Interviewer: The target is a Streptomyces anti-anti-sigma factor: MTIDWRFTDEQDLGILSVAGYLGPHAVHRFAGAVGWAVARGTGVIILDLSELRGWSTEGQVAITEAARRLAGAGRRLELAAIPADGSLVPTGNCPDIPVHPDLATALSAHDRRPSSPEDDRQA

The starting minibinder is: SSQYLTKKEFMKLLKNMYSFFKSLLKKLGYSKDSEEYKELMKDFEKDFKEMYKQFLKQQKEQEEEEQ

All structures and binding effects here are computed predictions, not measurements.

The first variant is M17D/L28N. In the binder's first helix, M17 rests on target G32, and L28 on target E58 and V61. What happens?

Designer: It ranks far lower than the starting design, which remains the baseline. The binder shifts, D17 forms a salt bridge with target R69, and binder S19 loses its hydrogen bonds to that arginine. N28 keeps the same neighbours, but polar groups probably replace these hydrophobic contacts poorly.

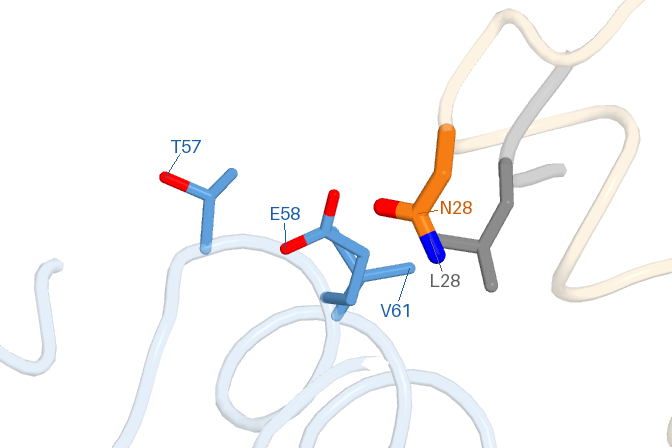
L28N beside target T57, E58 and V61, with the old side chain gray, the new one orange and target residues blue. Only one of the repeated predictions is pictured each time, with dashes for its possible hydrogen bonds; a bond that most other predictions lack is treated as absent in the text.

Interviewer: What about S1V/F21L/L40N? F21 lies against target V27, H28 and A31. S1 only grazes target W5, while L40, in the second helix, skims target P24, V27 and H28.

Designer: It ranks about level, so the baseline stays. L21 still reaches H28 and A31, N40 remains peripheral, and V1 makes no lasting contact. Leucine seems to preserve enough of the phenylalanine's packing.

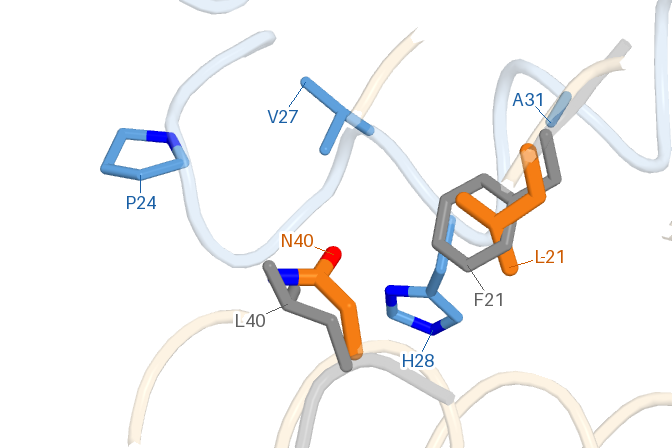
F21L/L40N near target P24, V27, H28 and A31.

Interviewer: K12Q/L28Q changes L28 again, along with a lysine that touches target V38 and A39 and hydrogen-bonds to the backbone of V38 and G41.

Designer: This is predicted to bind much more weakly. Q12 has no stable partner, while Q28 hydrogen-bonds to the backbone of target E58 but leaves V61. The new bond probably cannot repay the packing lost at both positions.

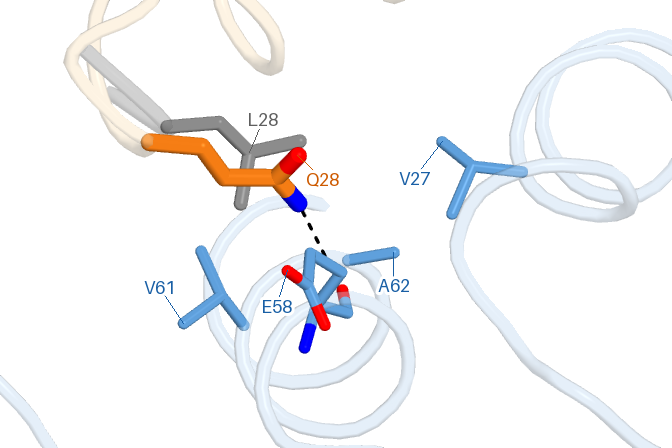
L28Q with target V27, E58, V61 and A62.

Interviewer: And L24M/K27R/D43M? L24 meets target V61 and A62, K27 meets target V61 and E65, and D43 sits against target H28.

Designer: It is a poorer predicted binder. M24 moves to target A31, A62 and E65, R27 forms a salt bridge with E65, and M43 touches target H25 and H28. These contacts look reasonable and do not readily explain the decline.

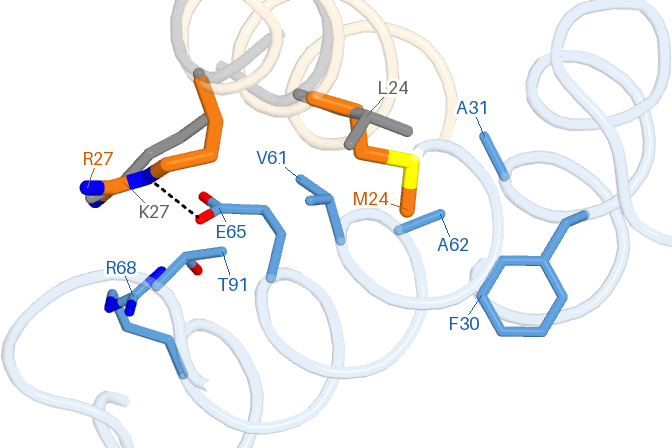
L24M/K27R among target F30, A31, V61, A62, E65, R68 and T91.

Interviewer: Q3H/F21K/F44Q alters a loop glutamine that hydrogen-bonds to target R40, plus two phenylalanines touching target H28. How does it fare?

Designer: It ranks lower. H3 still bonds to R40, through its own backbone, but K21 retains only H28 and Q44 has no steady contact. Removing hydrophobic cover around target V27, H28 and A31 is the likely cost.

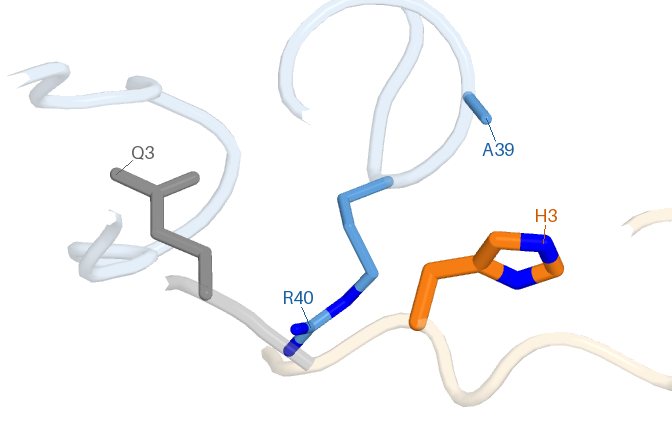
Q3H near target A39 and R40, with the old binder laid onto the new pose.

Interviewer: What of L28E/D43S/F44S? The leucine contacts target E58 and V61, and the other two contact target H28.

Designer: It is predicted to be severely damaging. No reliable bound arrangement emerges, so the new contacts are unknown. Repulsion between binder E28 and target E58 could contribute, as could losing two hydrophobic side chains.

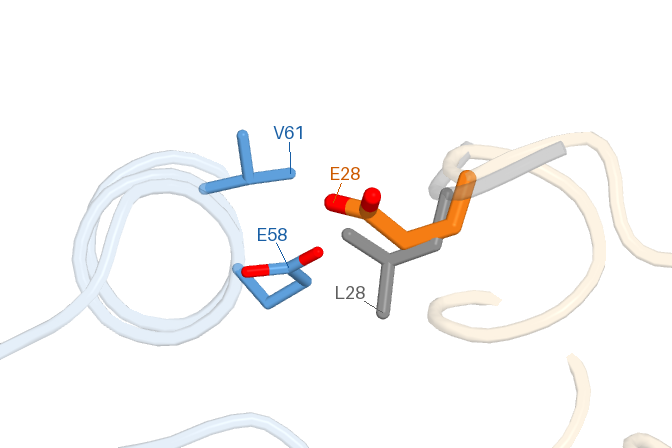
L28E beside target E58 and V61.

Interviewer: In L5V/F44Y, the loop residue L5 starts against target W36 and R40, and F44 against target H28.

Designer: The pair is expected to hurt. V5 touches target A39 instead of its former partners, while Y44 keeps H28 and adds target A31. Valine may be too short to reach across W36 and R40.

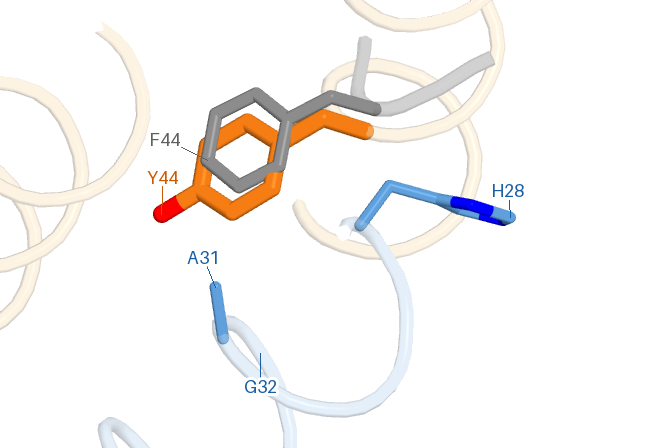
F44Y with target H28, A31 and G32.

Interviewer: How about S19Y/F21L/L40F? S19 hydrogen-bonds to target R69, F21 covers target V27, H28 and A31, and L40 sits at that patch's edge.

Designer: It ranks far lower. Y19 hardly reaches R69, L21 keeps H28 and A31, and F40 settles against V27 and H28. Since F21L appears in a tolerated variant, suspicion falls on the lost serine bonds or the bulk of F40.

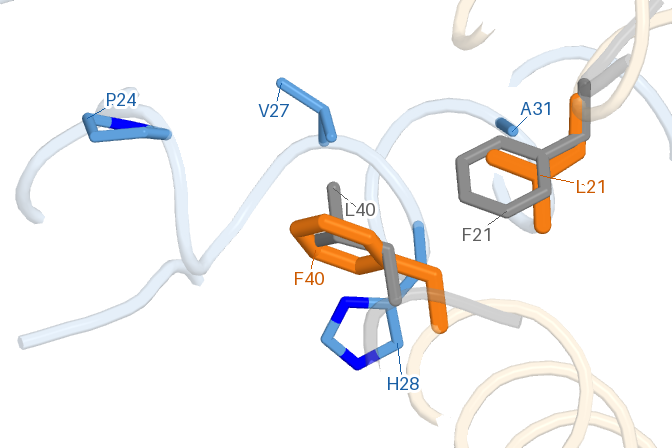
F21L/L40F near target P24, V27, H28 and A31.

Interviewer: F44Y/D47S changes two neighbours of target H28. D47 hydrogen-bonds to it and also forms a salt bridge with target R29.

Designer: This is predicted to be tolerated, without displacing the baseline. S47 keeps the hydrogen bond, and Y44 only brushes H28. The salt bridge appears dispensable, and L5V now looks the likelier cause of the decline with L5V/F44Y.

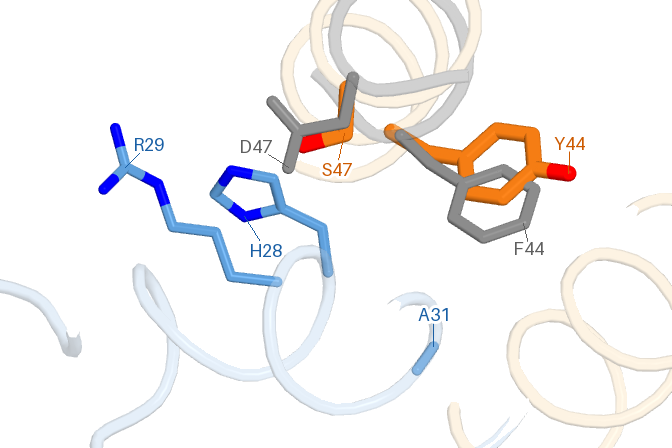
F44Y/D47S beside target H28, R29 and A31.

Interviewer: And S1Y/E9V/S23K? S1 grazes target W5, E9 touches target A39 and pairs with R40, and S23 hydrogen-bonds to target E65.

Designer: It is predicted to bind more weakly. None of the new side chains holds a contact, even K23, whose charge might seem suited to E65. Giving up polar interactions without replacement probably accounts for it.

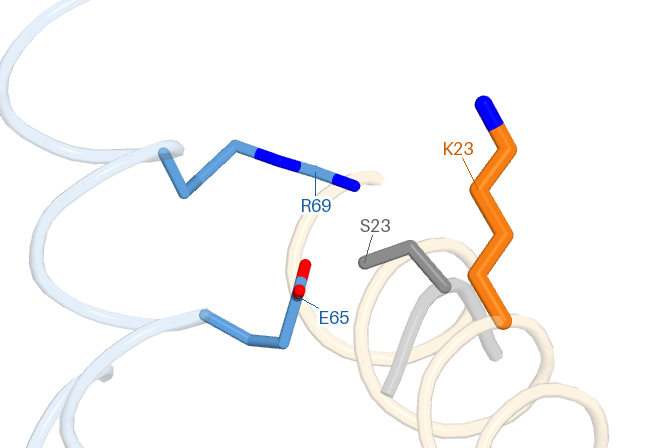
S23K with target E65 and R69.

Interviewer: Consider Q3Y/L13W/D43Q. L13 lies over target G35 and W36, while Q3 bonds to target R40 and D43 touches target H28.

Designer: That makes a poorer predicted binder. W13 keeps both neighbours and adds a hydrogen bond to the backbone of target G32, but Y3 and Q43 make only glancing contact. The lost R40 bond may matter, or the large ring may hinder a close fit.

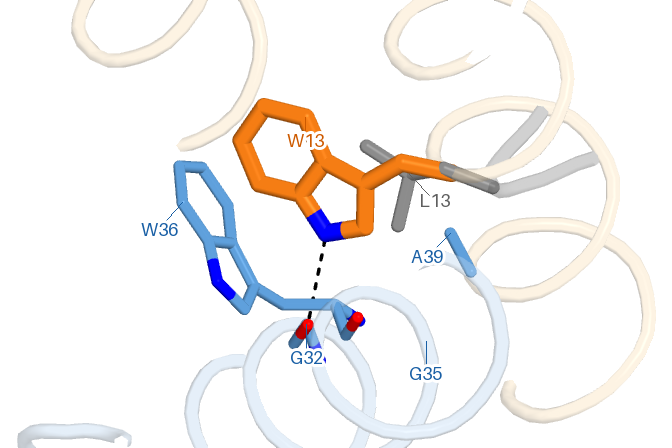
L13W against target G32, G35, W36 and A39.

Interviewer: What does K12Y/M17Y do? K12 engages target V38, A39 and G41, and M17 rests on target G32.

Designer: The ranking is essentially unchanged, and the baseline stays. Y12 loses the backbone bonds but keeps V38 and A39. Y17 covers target A31 and G32 and bonds to the backbone of H28. Both sites seem to accept a ring that maintains packing.

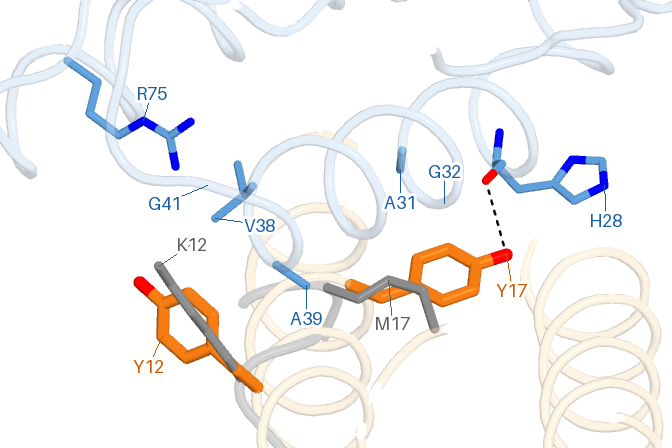
K12Y/M17Y among target H28, A31, G32, V38, A39, G41 and R75.

Interviewer: L28K/F44H/D47Q replaces the leucine on target E58 and V61, the phenylalanine on target H28, and the aspartate linking H28 and R29.

Designer: It is expected to hurt badly, and there is no dependable pose to inspect. Variants with either charge at binder position 28 fare poorly, suggesting that hydrophobic contact matters more there than complementing E58.

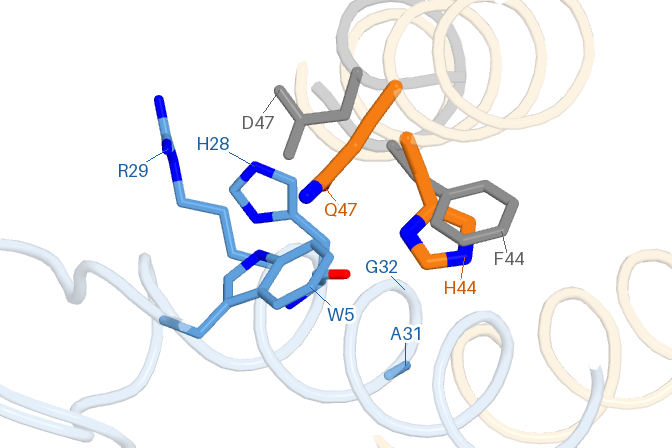
F44H/D47Q near target W5, H28, R29, A31 and G32.

Interviewer: What about L5F/L13Y/F20N? L5 touches target W36 and R40, L13 touches target G35 and W36, and F20 spans target A31, V34, E65, A66 and R69.

Designer: It ranks lower. N20 retains only R69, F5 moves to target A39, and Y13 has no persistent contact. Losing a ring that bridges two helical stretches of the target is a plausible cause, though all three sites lose their usual packing.

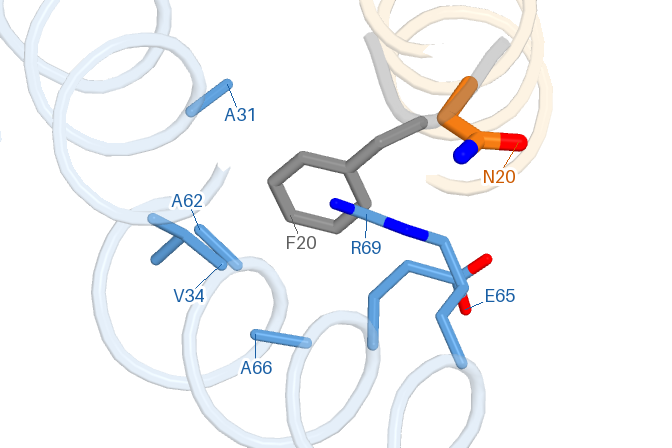
F20N among target A31, V34, A62, E65, A66 and R69.

Interviewer: L5M/L13A/D43N changes the same two leucines around target W36, plus the aspartate against target H28.

Designer: This is predicted to bind more tightly and becomes the baseline. M5 keeps target W36 and R40, N43 keeps H28, and A13 only skims target G35, W36 and A39. Binder L40 now rests on target V27 and H28, while F21 releases V27. A small residue at 13 may let the helices settle better, but no single substitution can take the credit.

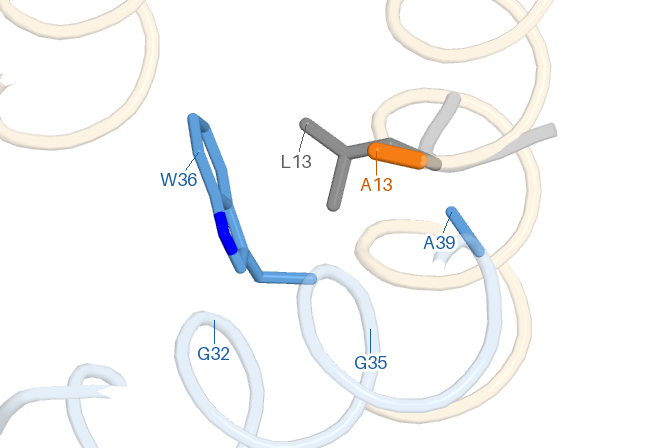
L13A beside target G32, G35, W36 and A39.

Interviewer: On that baseline, what does L28R/F44N do? L28 still touches target E58 and V61, and F44 target H28.

Designer: It is a far poorer predicted binder. R28 forms a salt bridge with E58 but loses V61, N44 has no stable partner, and binder L40 loses its new contacts. The charge pair apparently cannot compensate for the missing hydrophobic packing.

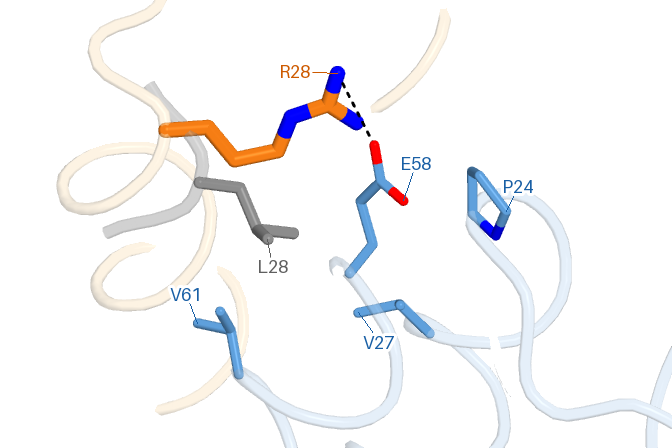
L28R with target P24, V27, E58 and V61.

Interviewer: And F20L/F21N/M51E? F20 stretches from target A31 to R69, F21 meets target H28 and A31, and M51 now lies against target W36.

Designer: The combination is predicted to be very damaging. L20 keeps all its partners except R69, whereas N21 scarcely reaches H28 and A31, and E51 merely grazes target W5. The polar replacements may cost most, although F20L could contribute.

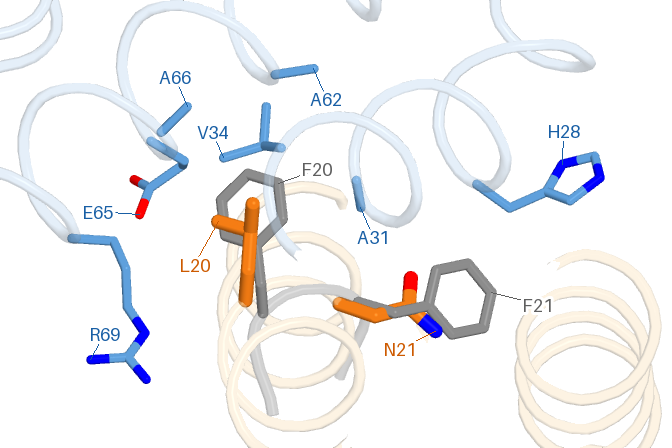
F20L/F21N among target H28, A31, V34, A62, E65, A66 and R69.

Interviewer: How does K7M/N16V fare? Both sit in the first helix, where K7 has no steady target contact and N16 touches target G35.

Designer: It ranks higher and becomes the baseline. V16 covers target G35 and V38, binder F20 gains target F30, and binder S23 regains its hydrogen bond to target E65. Valine plausibly suits this nonpolar patch better than asparagine. M7 makes no lasting contact, but its effect is not separated from that of V16.

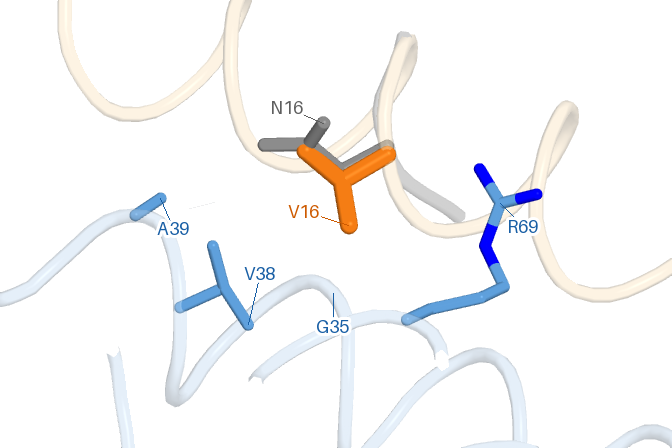
N16V beside target G35, V38, A39 and R69.

Interviewer: Which design ranks highest overall?

Designer: The one carrying L5M/K7M/L13A/N16V/D43N, a better predicted binder than the start, with a confidently modelled interface: SSQYMTMKEFMKALKVMYSFFKSLLKKLGYSKDSEEYKELMKNFEKDFKEMYKQFLKQQKEQEEEEQ

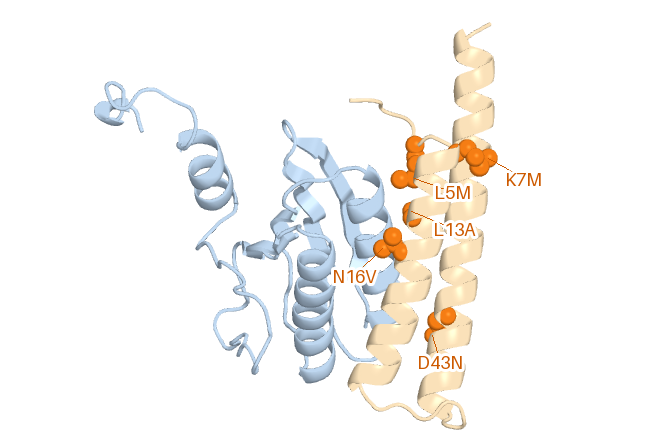
The final complex, with the target pale blue, the binder pale orange and side chains differing from the start as orange spheres.

Interviewer: What does this target want from a binder?

Designer: The predictions favor a hydrophobic face along the binder's first helix: V16 on target G35 and V38, F20 bridging the target helices, F21 on target H28 and A31, and L24 and L28 around target V61. Binder L40 and F44 add cover around target H28. Near target W36, they favor methionine or leucine at binder position 5, and alanine over a large aromatic at 13.

Among polar contacts, the preferred design keeps the small serines S19 and S23 bonded to target R69 and E65, and K27 paired with E65. There appears to be room for tyrosine at binder positions 12, 17 and 44, leucine at 21 and serine at 47.

Because the substitutions come in groups, these preferences are inferences. The clearest thing to avoid is a polar or charged residue at binder position 28, since every such variant ranks far lower, even with a new hydrogen bond or salt bridge. The predictions also disfavor variants that put strongly polar side chains at 20, 21 or 44.